Side-chain swaps in a minibinder against a Bacillota B12-binding domain

The site on this B12-binding domain-containing protein from Bacillota mixes greasy and charged surfaces. Its helices expose methionine, leucine, isoleucine and tyrosine side chains among acidic and basic ones, and they adjoin a glycine-rich patch of strands and loops. The problem for a binder was to cover the nonpolar surface without stranding polar groups away from water or a partner.

Target sequence: METKEILMKKMSDCVFEMEDEEVVDVVKEYIACGYDPQEGMLGGLVDGMKRASELYEEGEYFVPELIVCSDAMYAGIEEFQKYLPEAANTSIGKIAIGVVEGDTHDIGKNLVKIMMETGGFEVHDLGRDVPLDAFVDYVRDNEVDILCMSSLMTTTMPGMGIVIDKLKEFGLRDKVKIMVGGAPVSPAFAKKIGADGYTSSAIEAVEFAKNLVEA

Starting design, a 64-residue minibinder with three helices: MSEIQKIIAMLVIAAELFRAARESGDEEGFRFAFSFLISARENPDGFEDYLDEVFEEHGIDISW

Modelled complex:
């Protein structure tokens, strides 16, 4: 049995040296020894990325190296996740999320998706530049507790209202809660189009969504 | 969230930031992803407050 410190160093080395396959085996051994996953992720995987960032700042690593280092870190995180205590067998709710038609800004939407998944929601990602009818079709054809729509452009945000109007037209409005977000979206706009909620950040979105499914 | 779930969320967010920086070719985005990762590692107890503050300081719109 190797010590925790040795295995953490191996994880760090795998990330730093861009060994995305080997890191998975090291994580498996670490977990099999019964060592703390938090220490392994922070002291091993993240330490390797810190070492990569130092070489990047010094001009010894470049973007291609950073990408592969981050891929190795993610592979290690995925392996750790298999052995962590899981949420209950049922999710706390089902979310569909997408960026409205005409808009391809998805970083904020992806952050909301990640936070919702971490918070215990089952999330279906419709993507970006999503045809307005696709939101309606998904609500019609699937069980969805919350529909989340994102827009970072004033020219595309009226699409949120169109989706809501179509849901009303098809008798689907009362079957789903609707959250909206995006830089040009305001509480006043959300109220005007008949959304159930508005949040300005990914963190606020999780707590708001939890409250919506409990109501 | 449990402390381990907060840590997982922080690390997954860091991975997304690296991916987004790659897709945009934004070298400053890579520097932000590292800064976020290092800061989150050093202050995991303040996760929610820290996340909003760091994104705002770097001009990244976390509106969705």
């Amino acid at each position: 049995m190797e010590t925790k410190e040795i295995l953490m160093k191996k994880m760090s080395d795998c990330v730093f040296e861009m060994e995305d396959e080997e890191v998975v085996d090291v994580v498996k051994e670490y977990i099999a020894c019964g060592y703390d996953p938090q220490e392994g992720m922070l002291g091993g995987l993240v330490d390797g990325m810190k070492r990569a960032s130092e070489l990047y700042e010094e001009g010894e690593y470049f973007v291609p190296e950073l990408i592969v280092c981050s891929d190795a870190m993610y592979a290690g995180i995925e392996e750790f996740q298999k052995y962590l205590p899981e949420a209950a067998n049922t999710s706390i709710g089902k979310i569909a999320i997408g960026v409205v038609e005409g808009d391809t800004h998805d970083i904020g939407k992806n952050l909301v998706k990640i936070m919702m998944e971490t918070g215990g929601f089952e999330v279906h990602d419709l993507g970006r530049d999503v045809p307005l009818d696709a939101f309606v079709d998904y609500v019609r054809d699937n069980e969805v507790d919350i529909l989340c729509m994102s827009s970072l452009m004033t020219t595309t945000m009226p699409g949120m209202g169109i989706v809501i109007d179509k849901l009303k037209e098809f008798g689907l409005r009362d079957k789903v809660k609707i959250m909206v977000g995006g830089a040009p979206v305001s509480p006043a706009f959300a109220k005007k189009i008949g959304a159930d909620g508005y949040t300005s950040s990914a963190i606020e979105a999780v707590e708001f969504a939890k409250n919506l499914v409990e109501a | 969230m449990s402390e381990i779930q907060k840590i997982i969320a922080m690390l997954v967010i860091a991975a997304e930031l690296f991916r987004a920086a790659r897709e945009s070719g934004d070298e400053e985005g890579f520097r932000f992803a590292f800064s976020f990762l290092i800061s989150a590692r050093e202050n995991p107890d303040g996760f929610e407050d820290y996340l909003d503050e760091v994104f705002e300081e770097h001009g990244i719109d976390i509106s969705w």

No binding was measured, and every structure and outcome described here came from computation. Each variant carried one swap in the binder and was compared with the working design, the best one found up to that point.

1. The swap V12K was made in the binder's first helix, where valine had rested against the target's I114. The variant came out ahead in the prediction and became the working design. The lysine kept that contact, reached the target's I77, and formed a salt bridge with E78 and a hydrogen bond with Q81. It probably suited this boundary between nonpolar and polar surface because its hydrocarbon stem could lie along the isoleucines while its charged tip found partners.

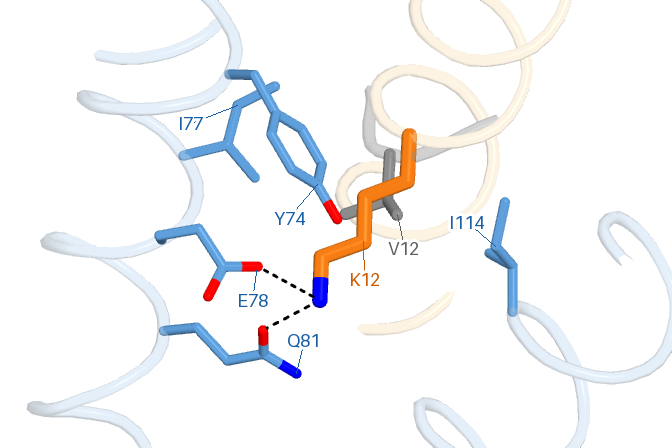
V12K is shown with target residues Y74, I77, E78, Q81 and I114, with the old side chain in gray, the new one in orange and the target's residues in blue. These views use one predicted model apiece and draw its polar contacts as dashes; the text counts only contacts that most of the models share.

2. Near the start of the first helix, E3Y replaced a glutamate that had only grazed the target's Q38. The prediction placed the variant about level with the working design, and E3 stayed. The tyrosine settled against Q38, but covering a flexible polar side chain at the rim of the site apparently added little.

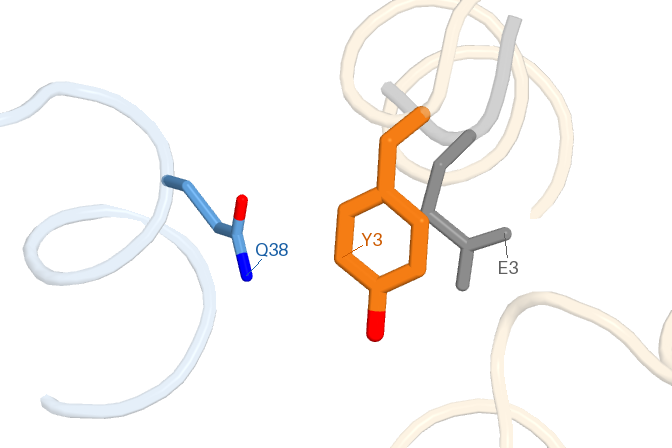
E3Y is shown with the target's Q38.

3. In the third helix, F55M exchanged a phenylalanine that had touched the target's L111. The predicted standing was essentially unchanged, so F55 was retained. Methionine met the same leucine, which suggested that a flexible nonpolar chain could serve here about as well as an aromatic ring.

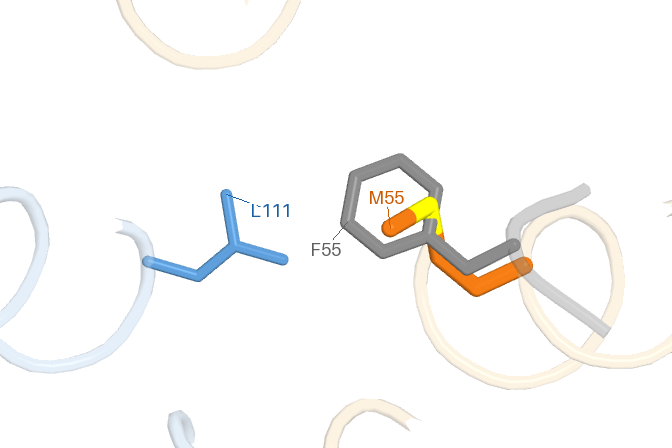
F55M is shown with the target's L111.

4. Also in the third helix, F47W enlarged a ring that had lain against the target's M115. This variant finished roughly even in the prediction and was set aside. Tryptophan made no consistent contact with the target, while the binder's tail gained a contact from S63 to the target's G182 and a backbone hydrogen bond from W64 to S150. Either the M115 contact mattered little or those gains offset its loss.

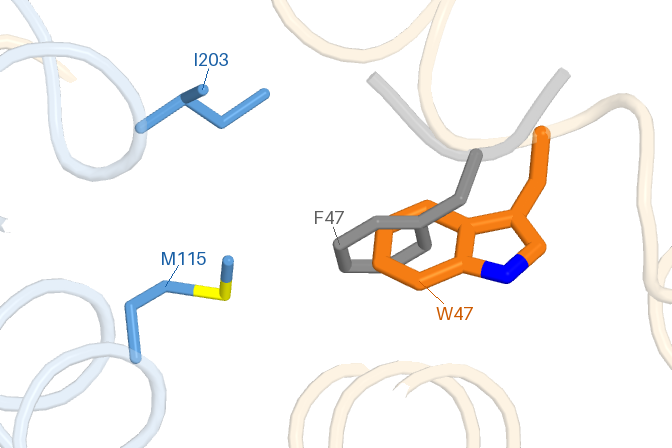
F47W is shown with target residues M115 and I203.

5. The swap A15L lengthened a side chain midway along the first helix, where alanine had touched only the target's Y74. The variant came out far ahead in the prediction and replaced the working design. Leucine spanned the target's S70, M73 and Y74, and the binder's L11, a turn away, gained contacts with L42 and M73. The larger side chain probably filled a mostly nonpolar hollow that alanine had left open, and leucine also sits comfortably in a helix. A few contacts made by the binder's I8, F18 and F30 were lost along the way.

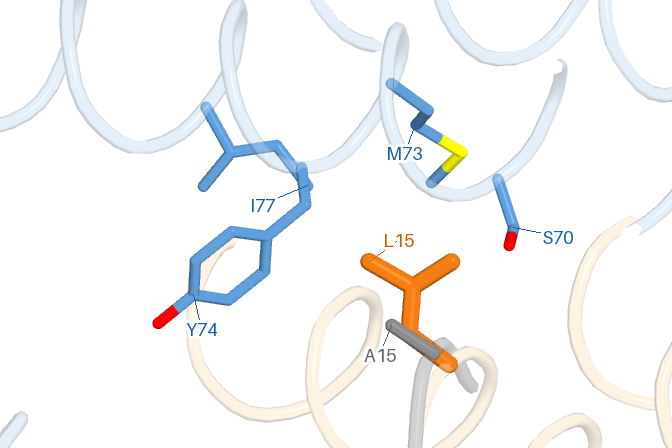
A15L is shown with target residues S70, M73, Y74 and I77.

6. At the next position, E16Q removed the charge from a glutamate that had hydrogen-bonded to the target's N110 and touched L111, while lying close to the like-charged D106. In the prediction the variant fell behind, and E16 was kept. Glutamine touched N110 and I114 but did not make the hydrogen bond. The binder's R19 also lost its salt bridge to the target's D106, and A20 parted from I107. A carboxylate is a stronger hydrogen-bond acceptor than an amide, so the bond to N110 may have been worth more than relief from the nearby repulsion.

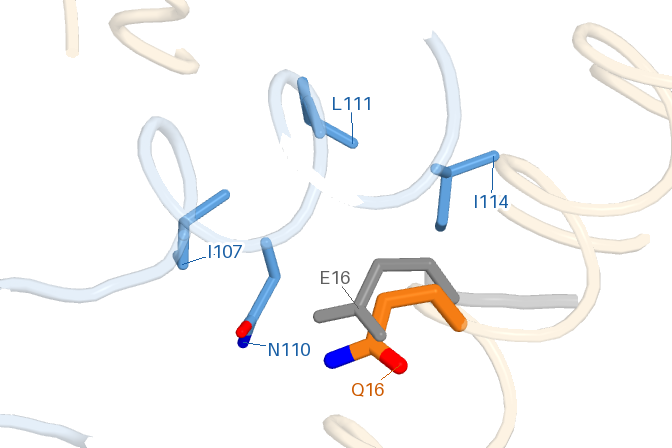
E16Q is shown with target residues I107, N110, L111 and I114.

7. In the binder's tail, S63H replaced a serine that had sat against the target's G182. The variant neither gained nor lost appreciably in the prediction, and serine remained. Histidine leaned on the target's S200 and hydrogen-bonded to its backbone. A bond made from a loop near the chain end may have done little more than replace one with water.

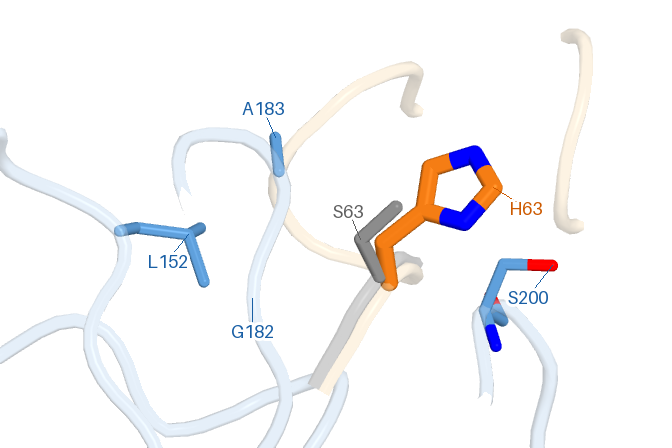
S63H is shown with target residues L152, G182, A183 and S200.

8. The swap I8Y put an aromatic ring in the first helix, where isoleucine had contacted the target's M41 and Q81. It came out behind in the prediction and was dropped. Tyrosine touched the target's I77, Q81 and L84 and hydrogen-bonded to Q81, but it no longer met M41. The binder's K12 lost its own hydrogen bond to Q81, and L11 lost contact with L42. The ring therefore seemed to disturb an existing arrangement, giving up nonpolar contacts while merely taking over a polar partner from its neighbor.

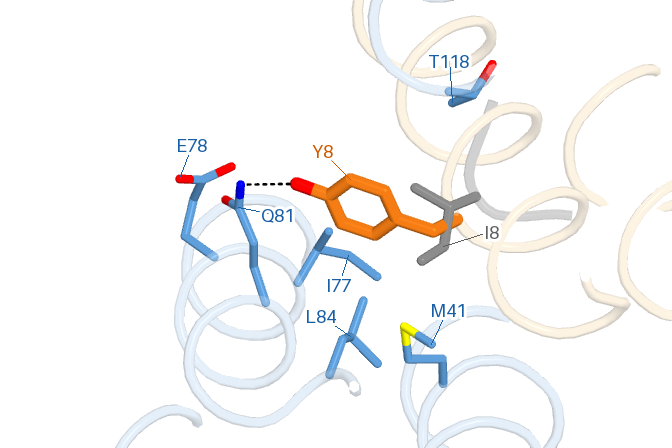
I8Y is shown with target residues M41, I77, E78, Q81, L84 and T118.

9. The swap W64Y altered the binder's last residue. Tryptophan had nestled among the target's G108, V112, C148 to S150 and M179 to G181, with hydrogen bonds to S150 and T199. The predicted result was close to a tie, and W64 stayed. Tyrosine kept V112, C148, S150 and G181, added I97, and bonded to T199 through its backbone. This pocket appeared to accept either aromatic side chain, although nothing nonaromatic was tried.

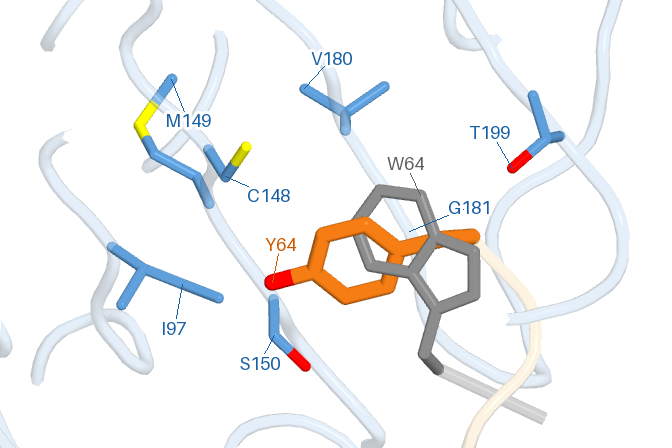
W64Y is shown, with the old binder laid onto the new pose, among target residues I97, C148, M149, S150, V180, G181 and T199.

10. In the second helix, F30I replaced a phenylalanine that had touched the target's V63. The prediction put this variant ahead, and it was carried forward as the working design. Isoleucine lay against the target's Y56 instead. The binder's F18 gained contacts with L66 and I67 while leaving M49, and its Q5 reached the target's E86. The smaller side chain may have let neighboring residues settle more snugly, though the contacts alone did not establish the cause.

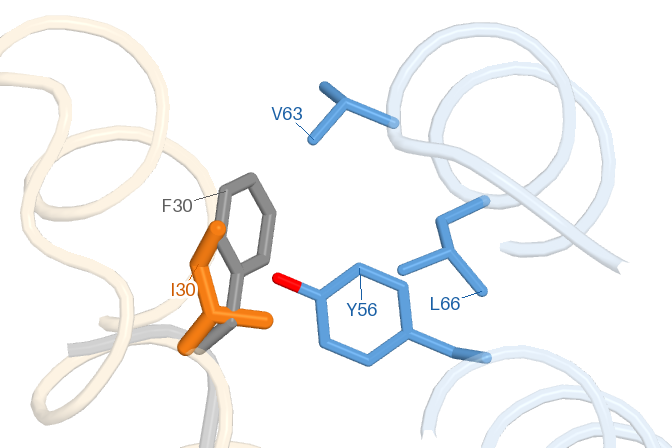
F30I is shown with target residues Y56, V63 and L66.

11. The swap S63A removed the hydroxyl from the tail serine, which by then rested on the target's A183. The variant drew about level in the prediction and was not adopted. Alanine only brushed the target's G182 and S200. With serine, histidine and alanine all faring similarly, this side chain seemed to contribute little.

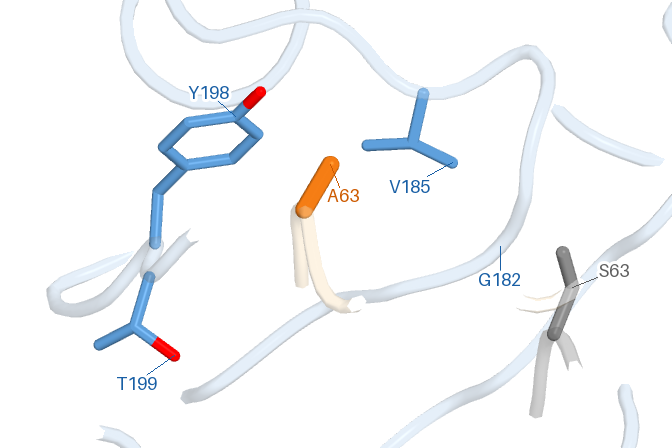
S63A is shown, with the old binder laid onto the new pose, near target residues G182, V185, Y198 and T199.

12. With L15P, proline replaced the first-helix leucine that had spanned the target's S70, M73 and Y74. The variant came out far behind in the prediction, so L15 remained. Proline touched S70 and Y74 but missed M73, and the binder's L11 lost L42 and M73. A new salt bridge from the binder's R19 to the target's D71 did not make up the difference. Like alanine, proline was probably too short to fill the hollow, and its lack of a backbone NH may also have strained the helix.

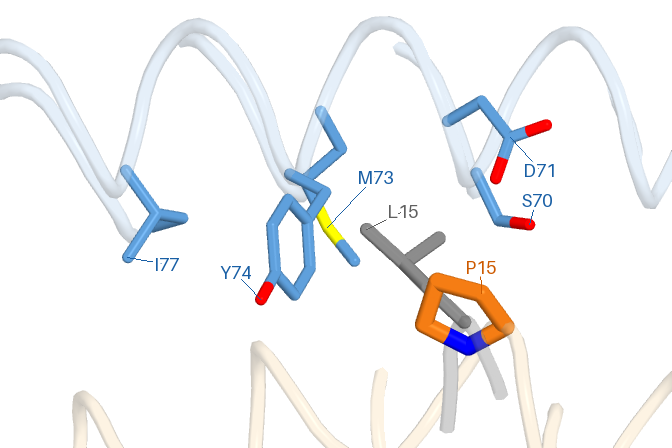
L15P is shown with target residues S70, D71, M73, Y74 and I77.

13. The swap L37F enlarged a second-helix leucine that had fitted against the target's V46, M49 and M73. This variant trailed the working design in the prediction and was discarded. Phenylalanine kept the methionines but lost V46. The binder's L11 and R41 both lost contact with the target's L42, and its I38 parted from K50. The rigid ring was likely too bulky for the space and held neighboring side chains away from the target.

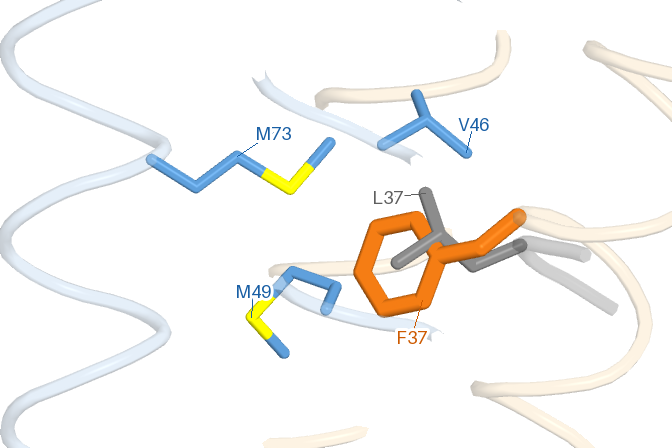
L37F is shown with target residues V46, M49 and M73.

14. In the first helix, R19E reversed the charge of an arginine that had formed a salt bridge with the target's D106. No clear difference emerged in the prediction, and R19 was left in place. Glutamate found no steady partner on the target. The bridge was probably exposed to water and worth little, which also made its loss an unlikely sole explanation for the E16Q result.

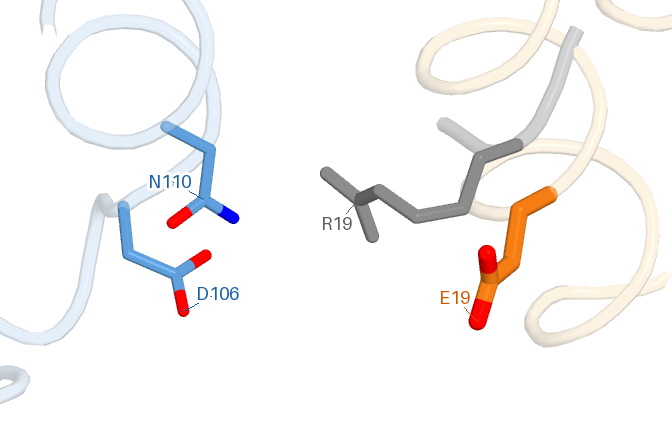
R19E is shown with target residues D106 and N110.

15. The swap L15D put a short acidic side chain in place of the leucine lying against the target's S70, M73 and Y74. The prediction left the variant far behind, and leucine was kept. Aspartate hydrogen-bonded to S70 and touched Y74, but it missed M73 and sat close to the target's negatively charged D71. The binder's L11 again lost L42 and M73, the contacts it had gained when leucine replaced alanine. Poor filling of the hollow was probably compounded by charge repulsion and the cost of taking a carboxylate out of water.

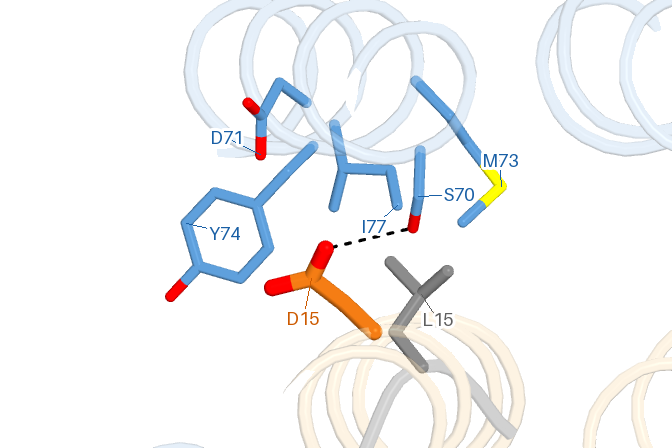
L15D is shown with target residues S70, D71, M73, Y74 and I77.

16. One turn further along the helix, F18D replaced a ring that had covered the target's L66, I67 and S70. The variant came out behind in the prediction and was not kept. Aspartate made only a hydrogen bond to S70, which apparently could not compensate for uncovering the leucine and isoleucine.

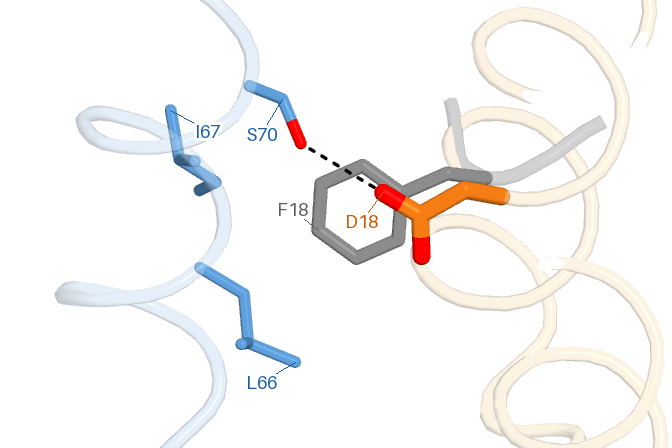
F18D is shown with target residues L66, I67 and S70.

The best design overall combined V12K, A15L and F30I. It came out far ahead of the starting design in the prediction, and its interface was modelled with confidence.

Final design: MSEIQKIIAMLKIALELFRAARESGDEEGIRFAFSFLISARENPDGFEDYLDEVFEEHGIDISW

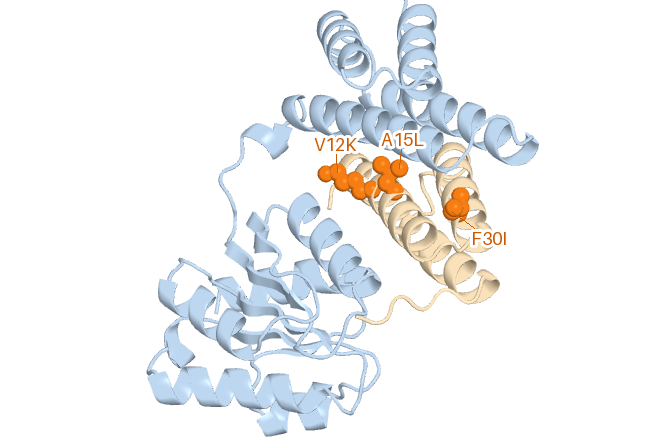
The whole final complex is shown with the target in pale blue, the binder in pale orange and the side chains that differ from the start as orange spheres.

The predictions favored a closely fitted nonpolar core against the target's helical face from M41 to I77. Binder position 15 had the largest effects and was best served by leucine against the target's S70, M73 and Y74. Around it, the predictions preferred isoleucine at binder position 8, a large nonpolar side chain at 18, leucine at 37 and isoleucine at 30. The binder's L11 and F34 also lay in this core but were not varied. Polar groups were favored at binder position 12, where lysine reached the target's E78 and Q81, and at 16, where glutamate bonded to N110. The pocket at the binder's last residue accepted tryptophan or tyrosine, and the swaps tried at positions 3, 19, 47, 55 and 63 made little predicted difference. The predictions argued against proline at 15, aspartate at 15 or 18, aromatic rings at 8 or 37, and neutralizing E16. In general, they did not favor a new hydrogen bond that came at the expense of nonpolar contact in the core.